# Replacements in a nanobody designed against a 4-oxalocrotonate tautomerase-like protein

The target was a 4-oxalocrotonate tautomerase-like domain-containing protein from Anaerobacillus.

Target sequence (possibly a single domain): MLQVIIHKVLTNDRQRNGRLADEVRQVVIDVLELDESFGKVIIYEAPMYDRSNYENGDLNFVFVEIMMFAGRMEETKTLLVQQVIEKIEKIEGVVRDEINCAIHEINSENYYVGKEIATTPPSPTIKSL

Starting nanobody, numbered sequentially along the chain: QVKLEESGGGSVQAGGSLRLSCAASGHISSGGIMGWFRQVPGKEREGVARIGTRSGRTWYADSVRDRFTISQDNAKNTVYLQMNSLKLEDTAIYYCTLGWGDFDMKAEFWAVWGQGTQVTVSS

All structures, and every gain, loss or absence of change in binding, were computed rather than measured.

## Trial 1: R57K+F103M

In the starting design, the first incumbent, CDR2 Arg57 formed a salt bridge with target Glu33, hydrogen-bonded to the Val31 backbone and lay against Val31 and Leu79. CDR3 Phe103 rested on target Gly71, Arg72 and Pro121. The double mutant showed diminished predicted binding. It could not be placed reliably on the target, so loss of the guanidinium group, the aromatic ring or both may have mattered.

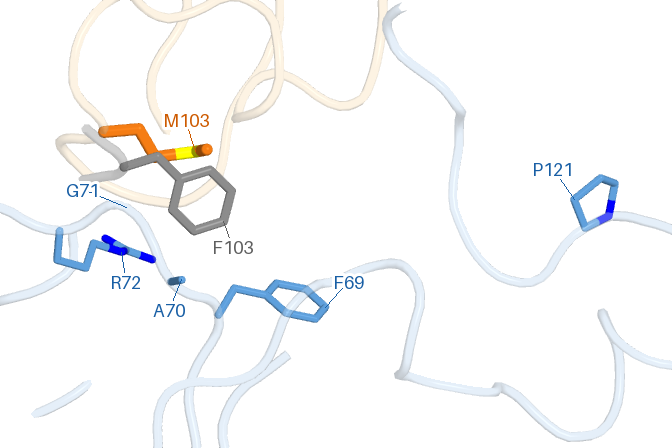
F103M near target Gly71, Arg72 and Pro121, with the old side chain in gray, the new one in orange and target residues in blue. The close-ups each come from a single predicted structure, whose polar contacts are dashed; the description keeps to bonds found in a majority of the models.

## Trial 2: I33T+R50K

Ile33 in CDR1 packed against target Glu33, while Arg50 in CDR2 only grazed target Met73 and Thr76. The replacements yielded a binder predicted to grip far more firmly, and it became the incumbent.

Thr33 scarcely reached target Glu33, but Lys50 settled against Met73. Binder Arg54, Asp102 and Asp104 gained packing on target Ile29, Glu33 and Met73, respectively. Binder Leu98 left target Pro124, and Trp100 left Phe38 and Pro122. The smaller side chains may have let the loops seat more closely, although their contributions could not be separated.

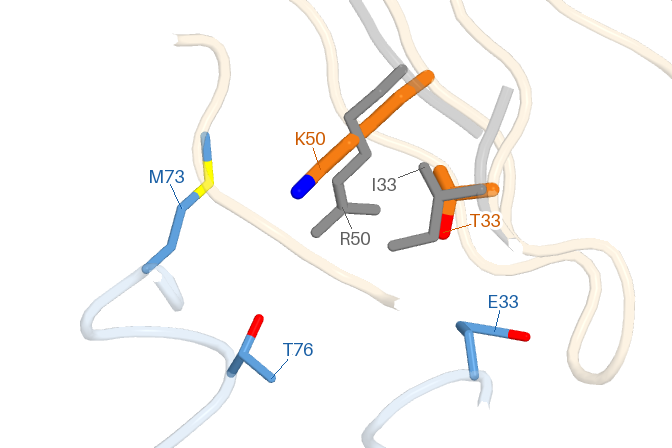
I33T and R50K with target Glu33, Met73 and Thr76.

## Trial 3: S55I+F103Y

CDR2 Ser55 hydrogen-bonded to target Glu33 through both backbone and side chain, and binder Phe103 lay on target Gly71, Arg72 and Pro122. With S55I+F103Y, the binder was expected to bind more tightly, and both replacements were carried forward.

Ile55 kept the backbone bond and added packing on target Asp30. Tyr103 stayed on target Gly71 and Arg72 and hydrogen-bonded to the latter. These gains apparently outweighed the lost contacts, which included the bond from binder Arg57 to the target Val31 backbone.

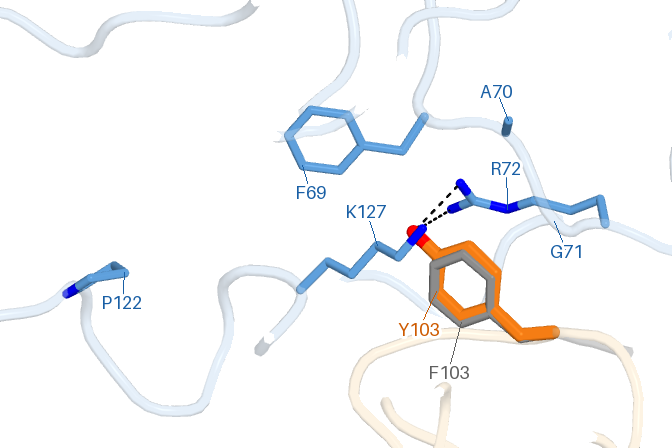
F103Y beside target Gly71 and Arg72.

## Trial 4: Y103F+E108Q

Binder Tyr103 packed on target Gly71 and Arg72 and hydrogen-bonded to Arg72, whereas Glu108, also in CDR3, had no lasting contact. On this prediction, the pair would weaken binding. Phe103 retained the packing without the hydrogen bond, and Gln108 remained unengaged. The missing hydroxyl was the likelier cause, though the charge change could have contributed.

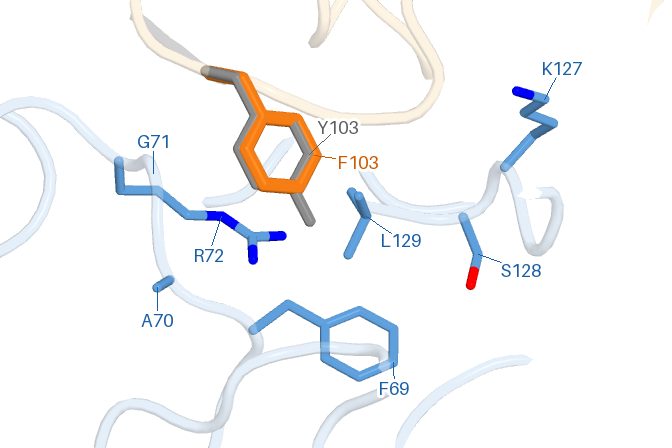
Y103F with target Phe69, Gly71 and Arg72.

## Trial 5: W100H+E108P

CDR3 Trp100 lay against target Pro124 and Thr125, and binder Glu108 made no stable contact. Modelled binding of this mutant was reduced. Neither new residue engaged the target, and binder Phe109 lost target Gly71. Histidine may have been too small to replace the indole, or proline may have distorted the loop.

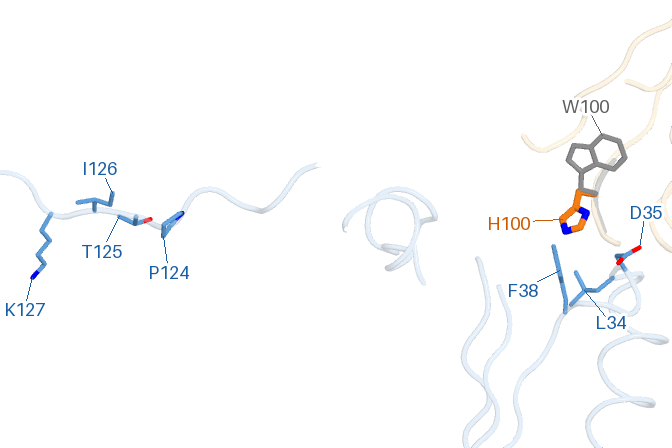
W100H near target Pro124 and Thr125.

## Trial 6: I55V+Y103F

Binder Ile55 touched target Asp30 and bonded through its backbone to Glu33, while Tyr103 held target Gly71 and Arg72. The resulting binder was predicted to grip less firmly than the incumbent.

Val55 kept both interactions, and binder Arg57 regained its bond to the target Val31 backbone. Phe103 extended its packing to target Phe69 and Ile126 but lacked the Arg72 hydrogen bond. Extra packing seemingly did not compensate for the missing hydroxyl, the shorter valine or both.

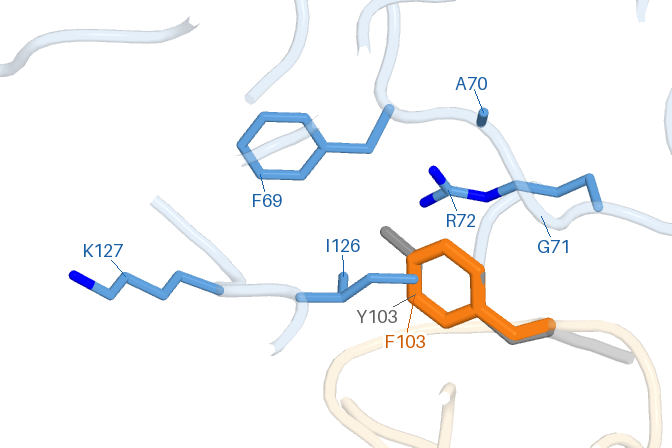
Y103F among target Phe69, Gly71, Arg72 and Ile126.

## Trial 7: R54K+D104L

CDR2 Arg54 formed salt bridges with target Asp30 and Glu36, packed on Ile29, Asp30 and Glu33, and hydrogen-bonded to Glu33 and the Leu34 backbone. CDR3 Asp104 paired backbones with target Gly71 and touched Met73. With R54K+D104L, looser binding was expected.

Lys54 kept everything except target Ile29. Leu104 kept its contacts and added packing on Gly71, but binder Lys50 lost target Met73. Preserving the salt bridges was not sufficient, perhaps because the fit at Ile29 and Met73 also counted.

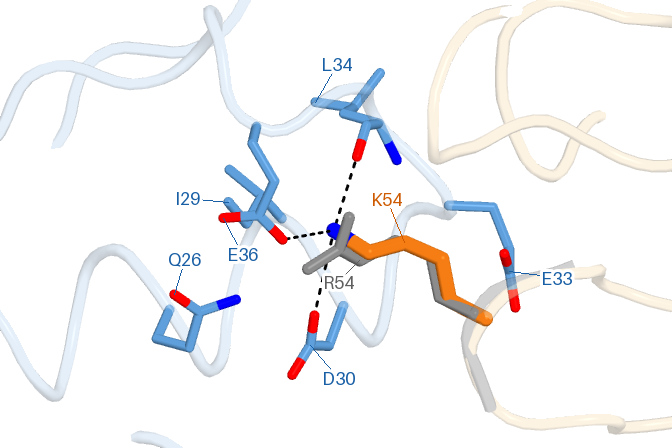
R54K with target Ile29, Asp30, Glu33 and Glu36.

## Trial 8: W100H+Y103F

Binder Trp100 rested on target Pro124 and Thr125, and Tyr103 on target Gly71 and Arg72. By this prediction, replacing both would make binding much weaker. His100 instead touched target Leu34, Phe38 and Leu129, while Phe103 added Phe69 and Ile126 but lost the Arg72 bond. Each replacement had appeared in a weaker variant before, and their costs may have accumulated.

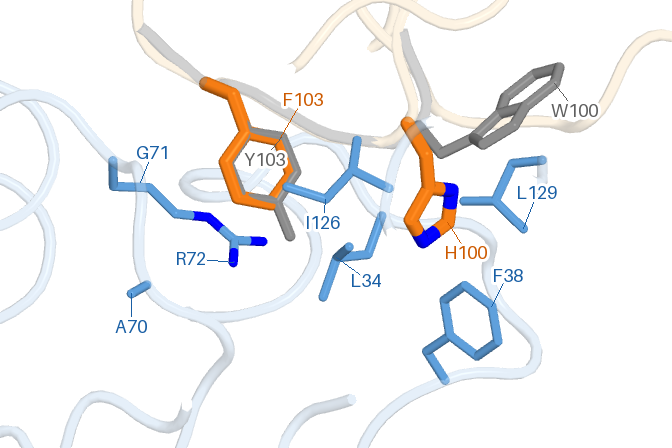
W100H and Y103F with target Leu34, Phe38, Gly71, Arg72, Ile126 and Leu129.

## Trial 9: S30I+R54G

CDR1 Ser30 hydrogen-bonded to target Asp35 and the Glu36 backbone, and binder Arg54 bridged target Asp30 and Glu36. The mutant had sharply diminished predicted binding, and no dependable complex emerged. Removing a hydroxyl and a positive charge together probably left this acidic stretch without its main side-chain partners.

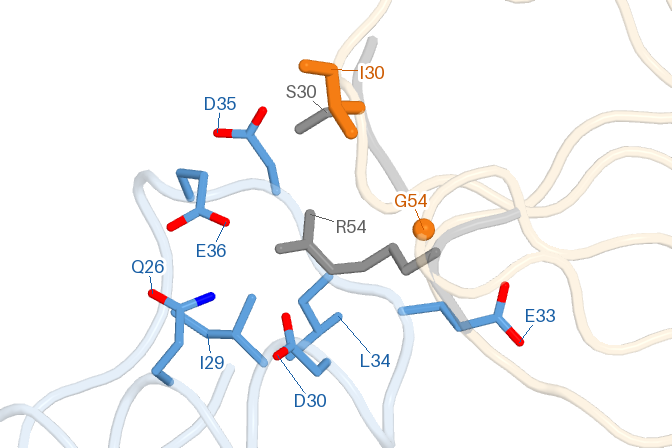
S30I and R54G near target Asp30, Glu33, Asp35 and Glu36.

## Trial 10: G101R

CDR3 Gly101 lightly brushed target Leu32, Glu33 and Leu34. G101R yielded a binder predicted to hold the target far less firmly, with no well-defined binding mode. This single replacement suggested that the site had no room for a long side chain, despite the nearby acid, or that the loop needed glycine's flexibility.

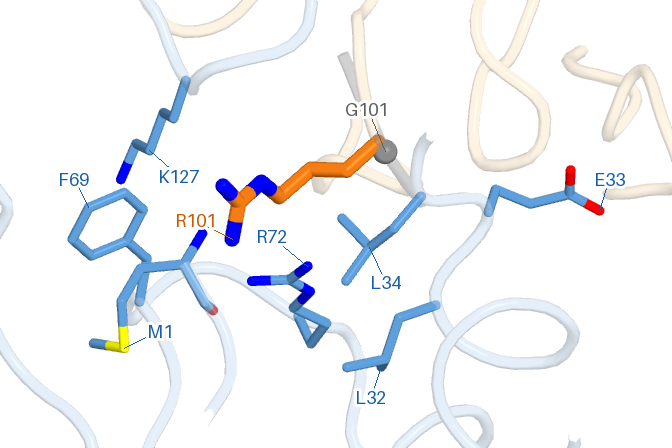
G101R, laid onto the incumbent's pose, with target Leu32, Glu33 and Leu34.

## Trial 11: T33S+R57N

Binder Thr33 made only marginal contact with target Glu33, while Arg57 hydrogen-bonded to target Thr76 and lay on Leu79. With both shortened, the binder was expected to bind far less tightly. Its placement was uncertain, as it had been when Arg57 was replaced in trial 1. Asparagine may not have reached the target helix, although a role for the threonine methyl group remained possible.

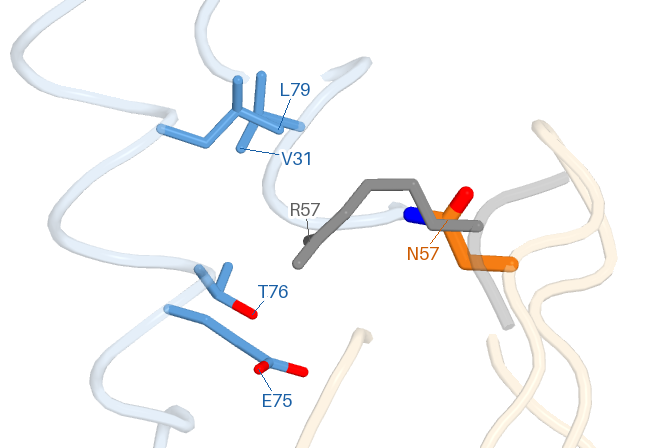
R57N near target Val31, Glu75, Thr76 and Leu79.

## Trial 12: T53R

CDR2 Thr53 hydrogen-bonded through its backbone to target Glu33. On this prediction, T53R would strengthen binding, and the variant became the incumbent. Arg53 made the same bond and nothing new, so the contacts did not explain the gain. Longer-range attraction to the acidic surface was one possibility.

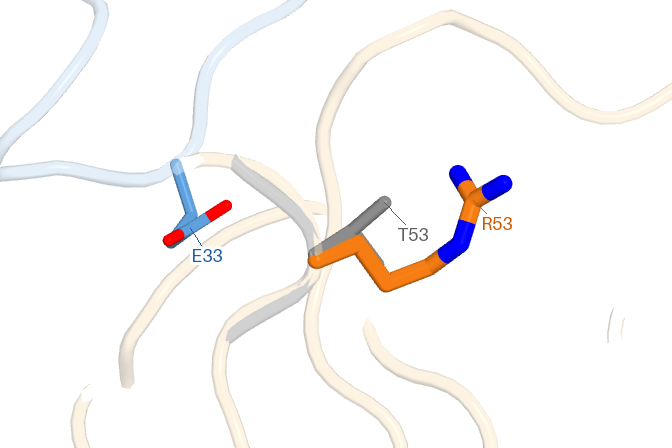
T53R beside target Glu33.

## Trial 13: I55P+E108T

Binder Ile55 packed on target Asp30 and made a backbone hydrogen bond to Glu33, while Glu108 had no persistent partner. Computed binding of the mutant fell steeply, and it found no reliable position. Proline lacks an amide hydrogen and restricts the backbone, so it plausibly disrupted the hold on target Glu33, though Thr108 could not be excluded.

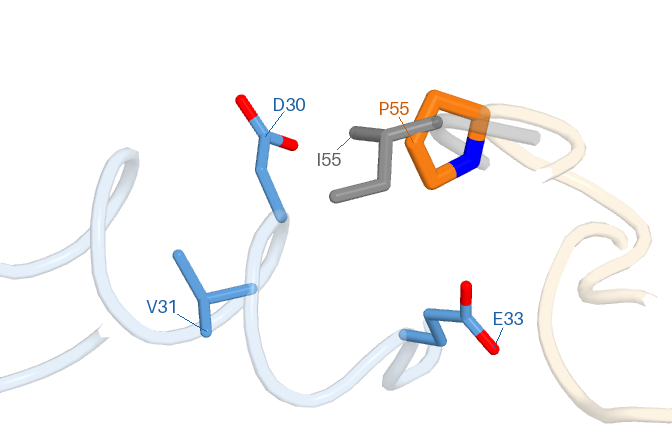
I55P with target Asp30, Val31 and Glu33.

## Trial 14: S29Y

CDR1 Ser29 lay against target Asp35. S29Y gave a binder predicted to grip about as firmly as the incumbent, and it was not carried forward. Tyr29 packed on target Pro124 instead, and binder Ala111 picked up target Pro121. The exchanged contacts appeared to be of similar value.

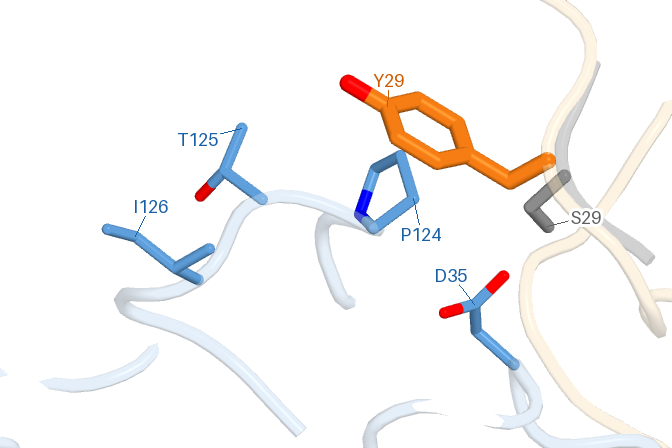
S29Y with target Asp35 and Pro124.

## Trial 15: G32R+R53I

CDR1 Gly32 paired backbones with target Glu33, which binder Arg53 also bound through its backbone. With G32R+R53I, the binder was expected to bind less tightly. Both bonds survived, leaving no explanation in the contacts. The positive charge may have been better placed at position 53, or position 32 may have favored glycine.

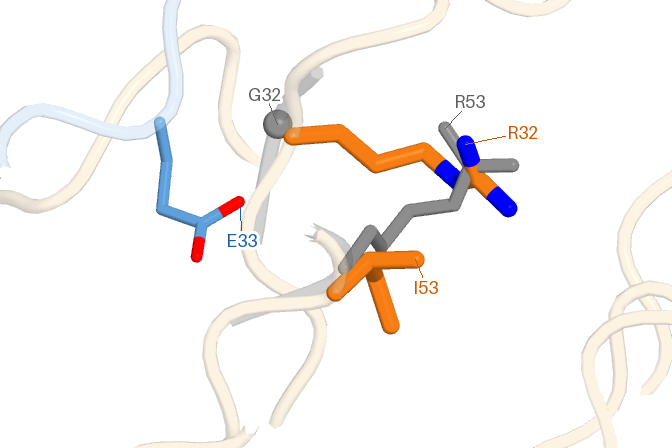
G32R and R53I around target Glu33.

## Trial 16: G31M+R54N

CDR1 Gly31 skimmed target Glu33, Leu34 and Asp35, and binder Arg54 formed salt bridges with target Asp30 and Glu36. The pair was predicted to make binding much weaker.

The binder shifted, and Met31 made no lasting contact. Asn54 hydrogen-bonded to the target Ile29 and Leu34 backbones and stayed on Glu33, but formed no salt bridge. Binder Ser29 lost target Asp35, and Ser30 lost its bonds involving backbone atoms at Asp35 and Glu36. New packing of binder Trp100 on target Thr120 and Pro121 apparently could not offset these losses.

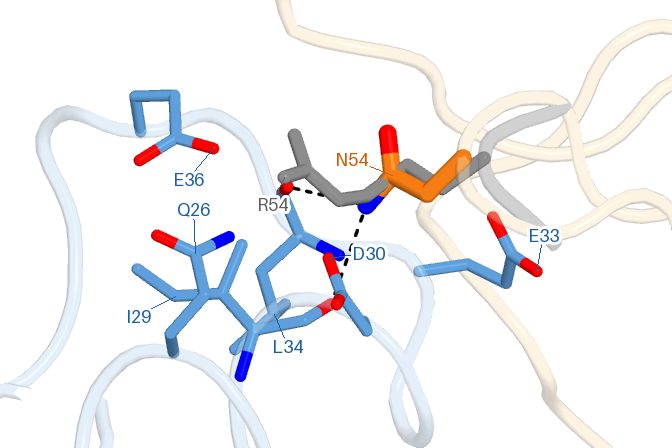
R54N with target Ile29, Asp30, Glu33, Leu34 and Glu36.

## Trial 17: G31K+D104G

Binder Gly31 sat lightly against target Glu33, Leu34 and Asp35, while Asp104 bonded to the target Gly71 backbone and touched Met73. Predicted binding of this mutant was greatly diminished. Lys31 gained no firm contact, and Gly104 kept the backbone bond but lost Met73. Binder Ser29 and Ser30 lost the same contacts as in trial 16, suggesting that a long side chain at position 31 disturbed CDR1.

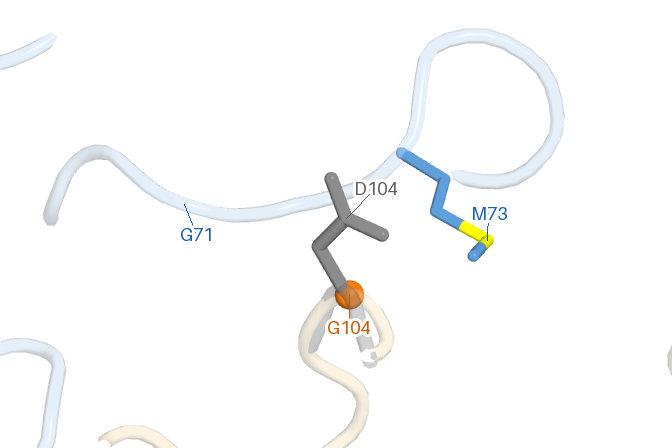
D104G with target Gly71 and Met73.

## Final design

The best design carried I33T+R50K+T53R+S55I+F103Y. It was predicted to bind far more strongly than the starting nanobody, through a confidently modelled interface.

Final sequence: QVKLEESGGGSVQAGGSLRLSCAASGHISSGGTMGWFRQVPGKEREGVAKIGRRIGRTWYADSVRDRFTISQDNAKNTVYLQMNSLKLEDTAIYYCTLGWGDYDMKAEFWAVWGQGTQVTVSS

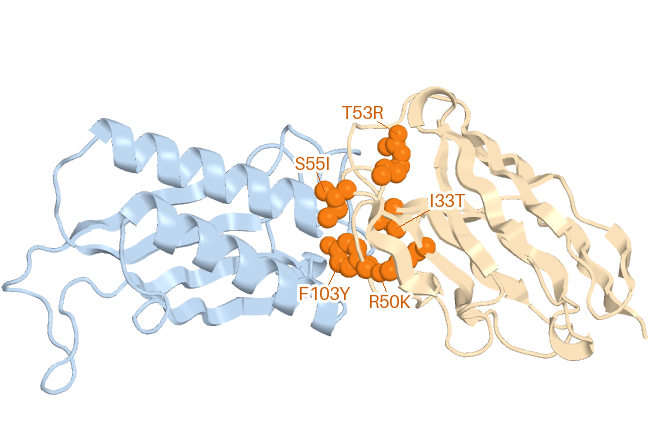
The final complex, with the target in pale blue, the binder in pale orange and side chains that differ from the start as orange spheres.

## What the predictions favor

At the acidic stretch from target Asp30 to Glu36, the predictions favored backbone hydrogen bonds to Glu33 from binder positions 32, 53, 54 and 55. These were supported by serine at 30, arginine at 53 and 54, and isoleucine at 55. Around target Gly71 to Leu79, the favored binder residues were lysine at 50, arginine at 57, tyrosine at 103 and aspartate at 104, with Trp59 and Asp102 as untested supporting contacts. Binder Trp100 contacted the target's C-terminal loop, Thr33 accompanied the largest gain, and position 29 tolerated tyrosine.

The predictions argued against long side chains at binder Gly31, Gly32 and Gly101, proline at 55, histidine at 100, shortening Arg54 or Arg57, and removing the Tyr103 hydroxyl. Only the effects at positions 29, 53 and 101 were isolated by single replacements, and the other preferences were inferred from pairs.